User: What surface of the target does this minibinder cover?

Reply: It lies across strands, loops and an adjoining helix of a pyridoxamine 5'-phosphate oxidase-like domain-containing protein from Lactobacillaceae. Every structure and outcome here is a model's prediction, not a measurement.

User: Here is the target: MDKQDIELLQQVYATADKLALSTSLNDTADVKVINFVWYADQPDTLYFSSVRGSNALAIYAKHADAALITIPHESETTNPFVRAHHVTITPSDKTMADDLLPRYLELVPNYQHVWDAIGPQLVAYEIKLHDVHVDAGLGQRKINLVF

And the 65-residue starting binder: SYERKKRFVEFIPENSEEFRKQKDFLENFLIEMQDVSDEEFIEELYNYIKKFLTEEQQKAIKEFR

Folding the sequences together gives this model.
């Protein structure tokens, strides 16, 4: 894995705190926007949260295969994104309270109030990337990575 | 449904200085709660925000439900 390619991937991760996540179950597709966080030492992994007991968790448990595209901040006028046609969703062994919250507070705007309202109900999930397309924006590099 | 959750959020007054600073909160709260029932969403949001509301505002929100 080329260090320059990983650096570009992480540069593009940093343009976003939201992504569109596409899931499917029994030939029914669904799509929604979620918040996500990432760590520089885990370039193939994105983290997100879901409410304990919600219907979404049953979907992930029955069909872990999904797809995604990151949604750049409004200020990113050249439309950078990471897109993956196949990712794998699993429960995380990290927790929101003990592990992920500091990163959410760093990357997701004004998340402290979300945490204060519902934090104890949130459980952590991981998204493993396999093959990704990285588009650094109009007029910039575009690459494909395999993990 | 998502539409009922959205209508409830629109009912909340936006003109308090503290609440205007919370625009990102409301957006991200809606994202985090999109997969729960309308009743759970409304209850959790109200329990968090009621400290920012006047008694008249609290009464109006209870009547919405």
């Amino acid at each position: 894995m080329d260090k320059q390619d990983i650096e570009l991937l992480q540069q593009v991760y940093a343009t976003a705190d939201k992504l569109a996540l596409s899931t499917s179950l029994n030939d029914t597709a669904d799509v929604k926007v979620i918040n996500f966080v990432w760590y520089a030492d885990q370039p193939d992994t994105l983290y997100f949260s879901s409410v304990r007991g919600s219907n979404a968790l049953a979907i992930y448990a029955k069909h872990a295969d999904a797809a995604l595209i990151t949604i750049p901040h409004e200020s990113e006028t050249t439309n950078p994104f990471v897109r993956a046609h196949h990712v794998t969703i699993t429960p995380s062994d990290k927790t929101m309270a003990d592990d992920l919250l500091p990163r959410y507070l760093e990357l997701v705007p004004n998340y402290q109030h979300v945490w204060d309202a519902i934090g104890p109900q949130l459980v952590a999930y991981e998204i493993k990337l396999h093959d990704v397309h990285v588009d650094a924006g109009l007029g910039q590099r575009k690459i494909n990575l395999v993990f | 449904s998502y539409e009922r959750k959205k209508r409830f959020v629109e009912f909340i007054p936006e003109n308090s200085e503290e609440f205007r600073k919370q625009k990102d909160f409301l957006e991200n709260f809606l994202i985090e709660m999109q997969d729960v029932s309308d009743e759970e969403f409304i209850e959790e949001l109200y329990n968090y925000i009621k400290k920012f509301l006047t008694e008249e505002q609290q009464k109006a929100i209870k009547e919405f439900r």

Each variant is compared with the parent, the best design so far. Binder loop residue V36 rests on target V51. Determine whether predicted binding rises after V36→I.

Reply: No, it falls, and the model cannot place the binder reliably. Isoleucine adds just one carbon, so space here may be tight.

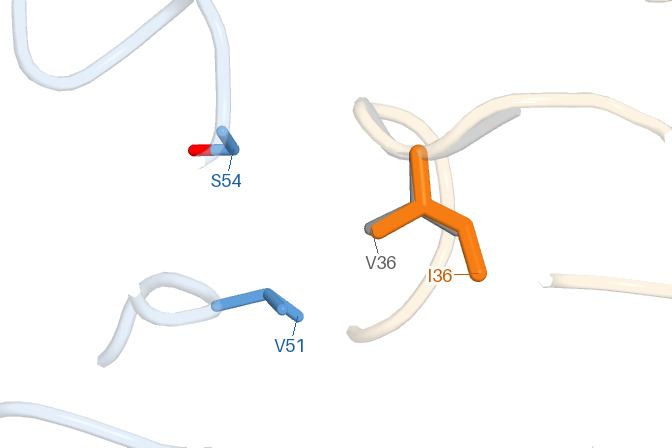
V36→I beside target V51 and S54, with the old side chain gray, the new one orange and target residues blue. Dashes in these pictures mark polar contacts in a single prediction; the text follows the consensus of the predictions, so the two can differ.

User: Binder Q34 lies against target K32 and hydrogen-bonds to the target's V33 backbone. Does Q34→E strengthen predicted binding?

Reply: No, it weakens, with no dependable pose. Glutamate might suit a nearby lysine, but it lacks the amide hydrogens that glutamine may donate to that backbone.

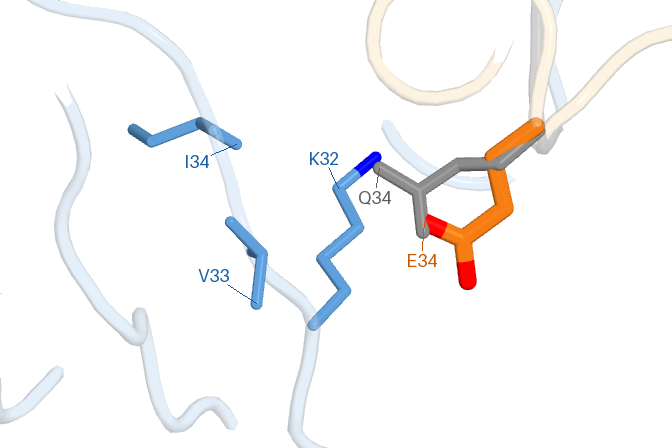
Q34→E with target K32, V33 and I34.

User: Binder F25 packs against target H113 and V114, while binder D35 forms a salt bridge with target K32 and touches A56. Is predicted binding worse or better with F25→L/D35→N/V36→T?

Reply: Worse, and the placement is uncertain. Losing the ring, the charge or some of the hydrophobic contact with target V51 could each contribute.

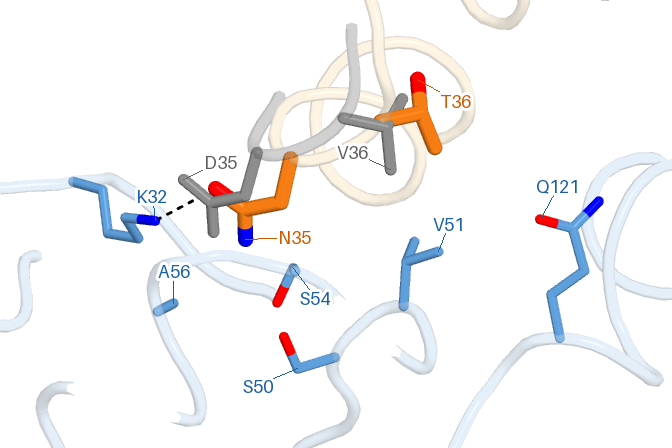
D35→N/V36→T near target K32, V51 and A56.

User: Binder N28, in helix 2, hydrogen-bonds to target K18, N35 and the P109 backbone. Is the N28→W variant predicted to bind more tightly than the parent?

Reply: No, less tightly, and no convincing complex emerges. A bulky indole probably cannot reproduce the small amide's bonding network.

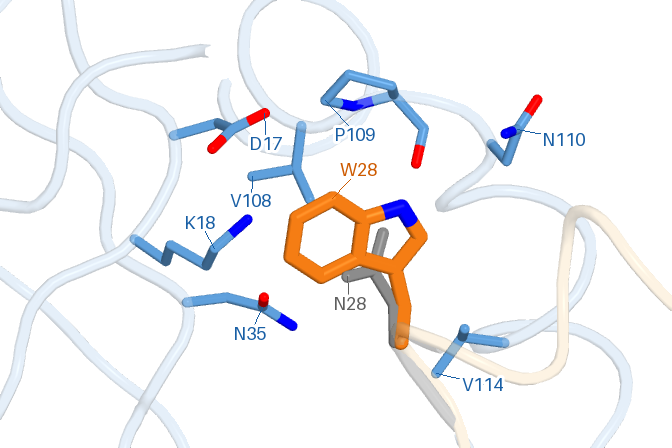
N28→W among target K18, N35 and P109.

User: Binder Q22 hydrogen-bonds to target N110, and binder D24 touches target P109. Binder E32 hydrogen-bonds to target S49 and Y111 and packs against Y111, V114 and L122. Suppose we introduce Q22→L/D24→S/E32→A. What happens to binding?

Reply: Predicted binding increases, making this the parent. L22 meets target H113, S24 keeps the P109 contact and bonds to target N110, and A32 grazes target V51, V114 and I118. Binder N28 loses its bond to target K18. Removing a charge from largely hydrophobic surroundings may outweigh the lost bonds, though no swap can take sole credit.

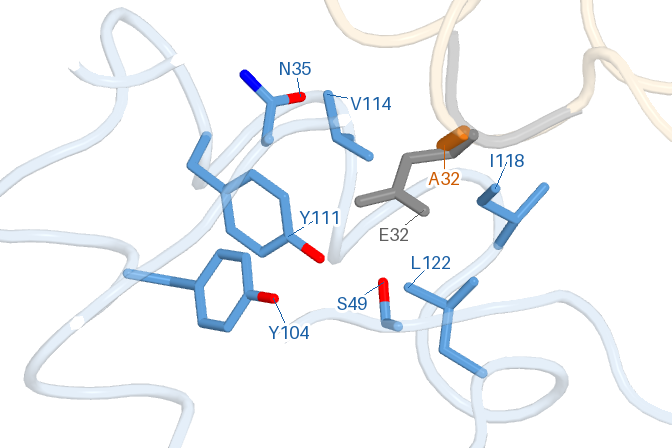
E32→A with target S49, Y111, V114, I118 and L122.

User: Binder A32 makes only those light contacts, and binder I42 and E63 have no steady ones. Weaker or stronger in the model: A32→E/I42→M/E63→S?

Reply: Much weaker, without a reliable pose. That fits a penalty for burying glutamate, but the other swaps could also disturb the binder's helices.

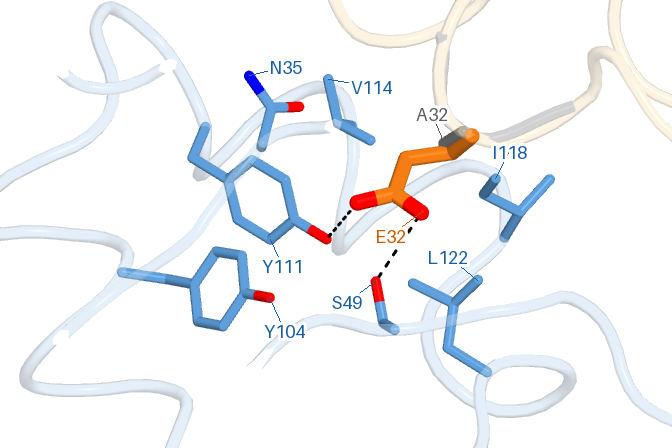
A32→E with target S49, Y111, V114 and L122.

User: Binder K21 bonds through its backbone to target N110, while F25 and V36 keep their original packing. Determine whether predicted binding rises after K21→V/F25→N/V36→F.

Reply: No, it falls, and the docking is doubtful. Asparagine may cover target H113 and V114 poorly, and phenylalanine may crowd target V51; the effects cannot be separated.

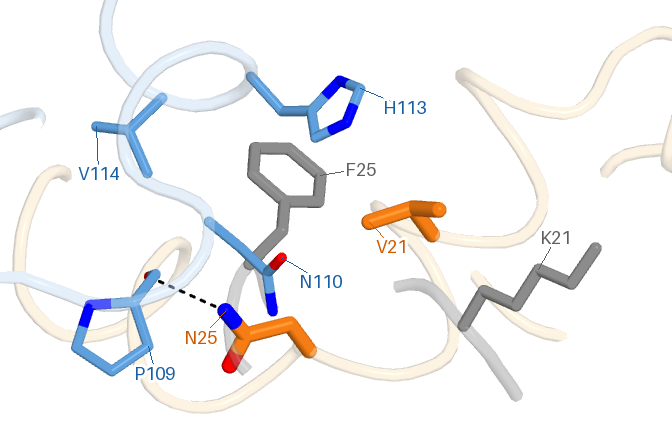
F25→N/K21→V near target N110, H113 and V114.

User: Binder E44, in helix 3, touches target I118 and hydrogen-bonds to Q121, and binder A32 sits lightly by target V114. Does A32→M/E44→Y strengthen predicted binding?

Reply: No, it weakens, with no trustworthy placement. Methionine is uncharged, so size may also matter at binder position 32, though the tyrosine could be responsible.

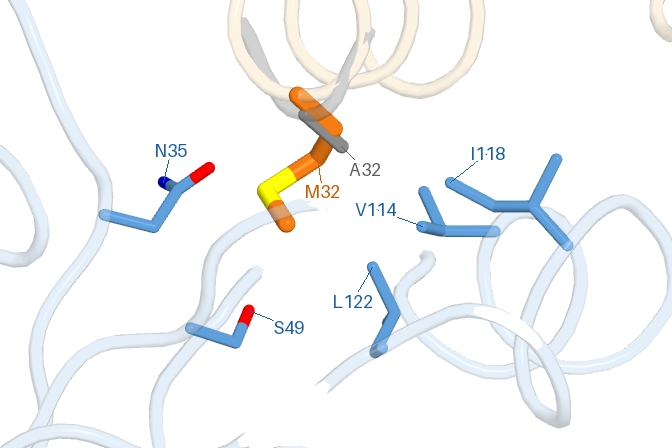
A32→M with target V114, I118 and L122.

User: Binder I31 packs against target K18, V33 and I34. Is predicted binding worse or better with I31→L?

Reply: Far better, and this becomes the parent. Leucine touches the same residues, so the contacts alone do not explain the gain. It branches farther from the backbone, which may improve the fit and generally suits a helix.

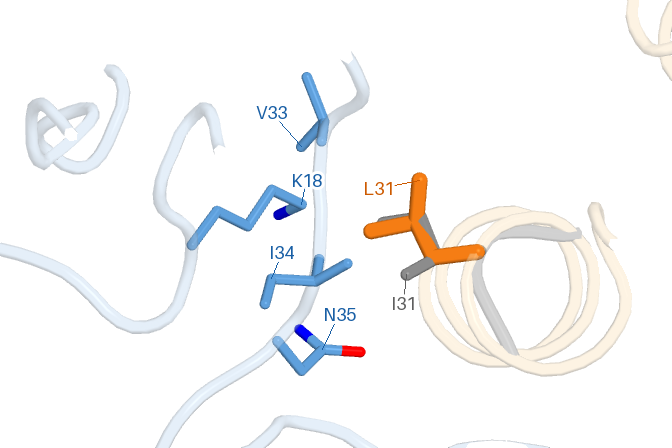
I31→L against target K18, V33 and I34.

User: Binder Y2, in helix 1, has no lasting target contact. Is the Y2→F variant predicted to bind more tightly than the parent?

Reply: No, less tightly. Phenylalanine also stays clear of the target, so the interface offers no explanation.

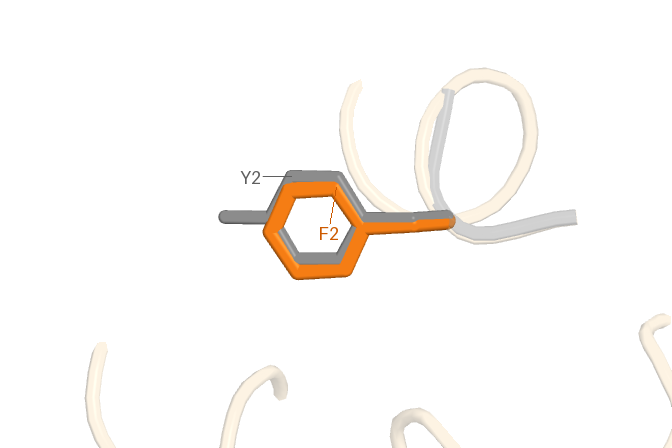
Y2→F, with no target residue close enough to draw.

User: Binder E44 still contacts target I118 and Q121. What happens to binding with E44→K?

Reply: Predicted binding decreases. Lysine keeps the I118 contact but not the Q121 hydrogen bond, and binder L31 loses touch with target I34. The lost bond or the reversed charge may contribute.

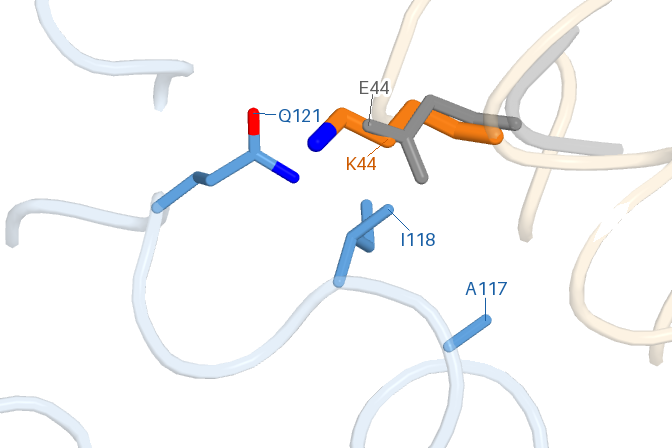
E44→K beside target I118 and Q121.

User: Binder N28 bonds to target N35 and the P109 backbone and touches V108. Binder Y48 bonds to target H113 and lies along H113, D116 and A117. Weaker or stronger in the model: N28→Y/Y48→V?

Reply: Much weaker, with no credible pose. As with tryptophan, a ring at binder position 28 probably fits badly, while valine lacks tyrosine's reach and hydroxyl.

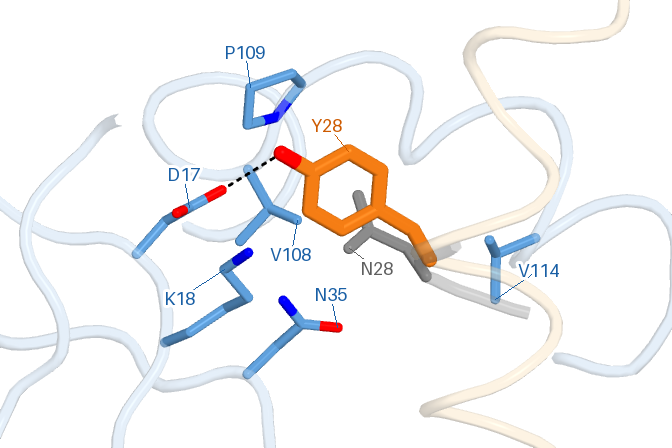
N28→Y among target N35, V108 and P109.

User: Binder L31 covers target K18, V33 and I34. Determine whether predicted binding rises after L31→D.

Reply: No, it falls sharply. Aspartate forms a salt bridge with target K18 and still touches V33, and binder N28 regains its K18 bond. But contact with target I34 disappears, as do binder K21's bond to N110, S24's packing on P109 and N28's on V108. A charge pair apparently cannot replace hydrophobic packing here.

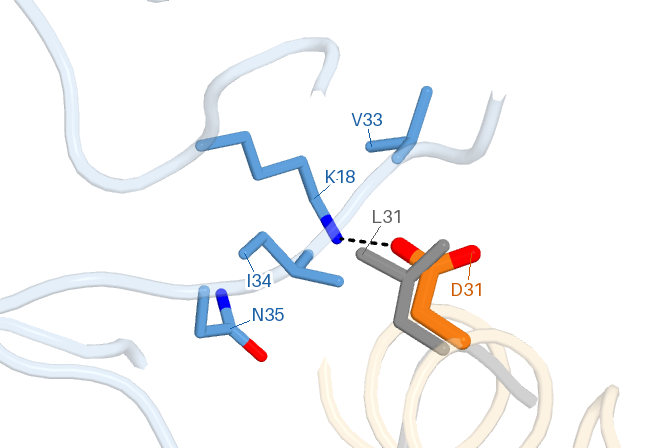
L31→D with target K18, V33 and I34.

User: Binder E17 makes no steady target contact, and binder E27 just brushes target K18. Does E17→P/E27→D strengthen predicted binding?

Reply: Yes, greatly, so this is the new parent. Neither new residue holds a target contact, and binder K21 loses its backbone bond to target N110, so the contacts leave the gain unexplained. Proline might steady the start of helix 2, but neither swap is tested alone.

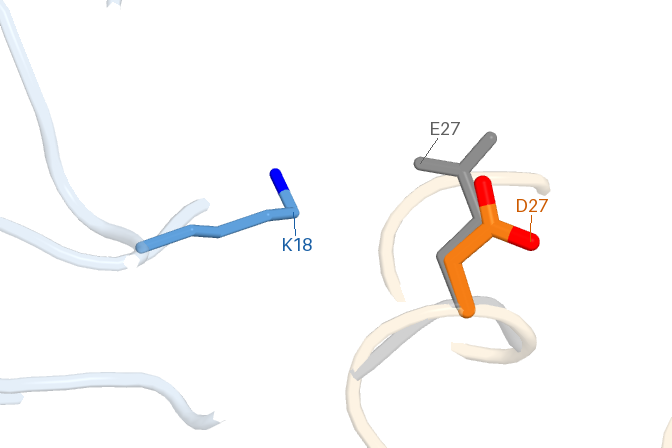
E27→D near target K18.

User: Binder P13 and E18 have no steady target contacts, while binder E44 bonds to target Q121. Is predicted binding worse or better with P13→A/E18→K/E44→V?

Reply: Neither; it is about the same, and the parent stays. A13 and K18 of the binder remain off the interface, V44 skims target A117 and I118, and binder L22 regains contact with target H113. The Q121 bond seems dispensable in this combination, so its loss may not fully explain the earlier lysine result.

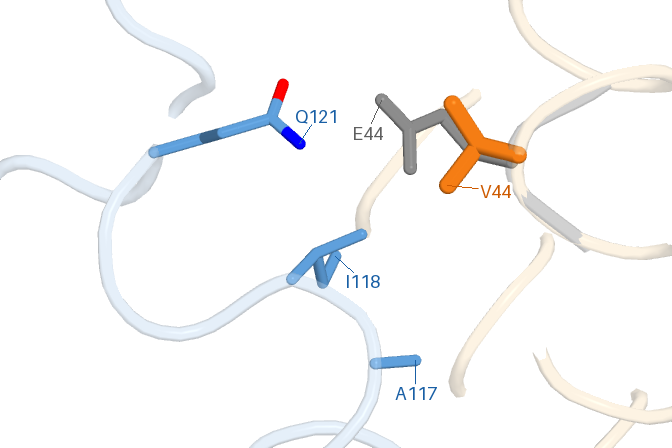
E44→V beside target A117, I118 and Q121.

User: Binder Q57 and A60, in helix 4, have no persistent target contacts. Is the Q57→E/A60→I variant predicted to bind more tightly than the parent?

Reply: No, about as tightly, and the parent is kept. Both remain away from the target, which probably explains the tolerance.

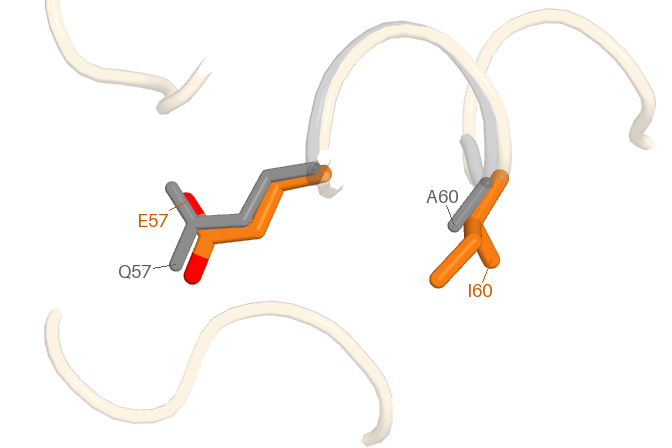
Q57→E/A60→I, with no target residue close enough to draw.

User: Binder F29 packs against target A117 and I118. Binder A32 grazes target V51, V114, I118 and L122, and binder E40 brushes target Q121. What happens to binding with F29→I/A32→R/E40→F?

Reply: Predicted binding decreases steeply, and the pose is unreliable. Arginine would put bulk and charge among hydrophobic residues, and isoleucine gives up an aromatic face, though any of the swaps could contribute.

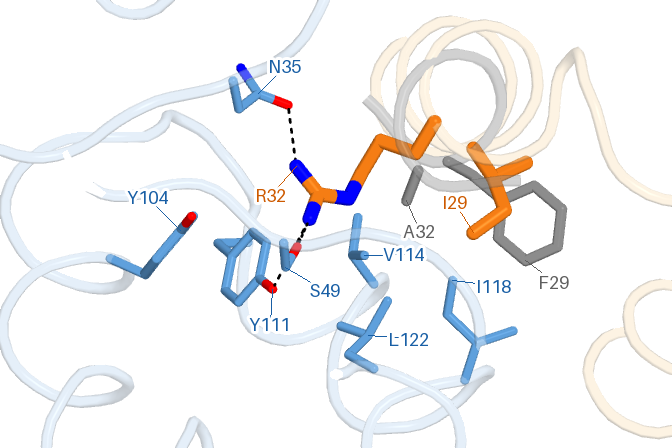
A32→R/F29→I near target V114, I118 and L122.

User: Which design comes out best overall?

Reply: The one carrying E17→P/Q22→L/D24→S/E27→D/I31→L/E32→A. It is predicted to bind far better than the start, with a confidently modelled interface.

Its sequence is: SYERKKRFVEFIPENSPEFRKLKSFLDNFLLAMQDVSDEEFIEELYNYIKKFLTEEQQKAIKEFR

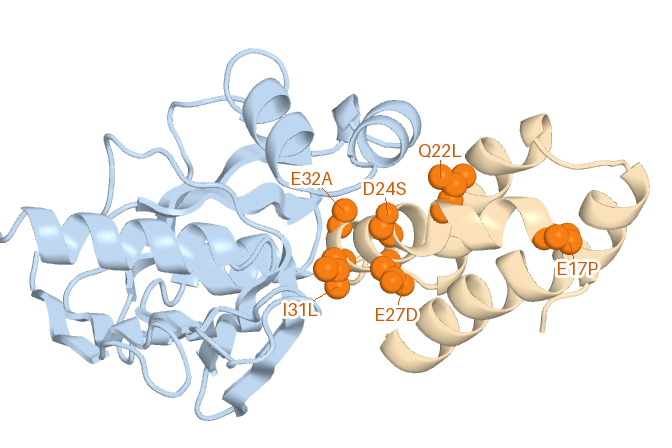
The final complex, with the target pale blue, the binder pale orange and side chains that differ from the start as orange spheres.

User: What does this target want from a binder?

Reply: The predictions favor hydrophobic packing with well-placed polar groups. The clearest preference is leucine at binder position 31, against target K18, V33 and I34. They also favor a small amide at binder 28, bonding to target N35 and the P109 backbone. In the binder loop, they favor Q34 for the target's V33 backbone and compact V36 against target V51.

Other support comes only from combined swaps: alanine at binder 32, aromatic F25, F29 and Y48 along the target helix from H113 to I118, S24 bonding to target N110, and D35 pairing with target K32. Binder P17 and D27 are worth keeping together, although the reason is unclear.

The predictions argue against rings at binder position 28, aspartate at 31, glutamate at 34, extra bulk at 36, lysine at 44 and, more tentatively, long or charged side chains at 32.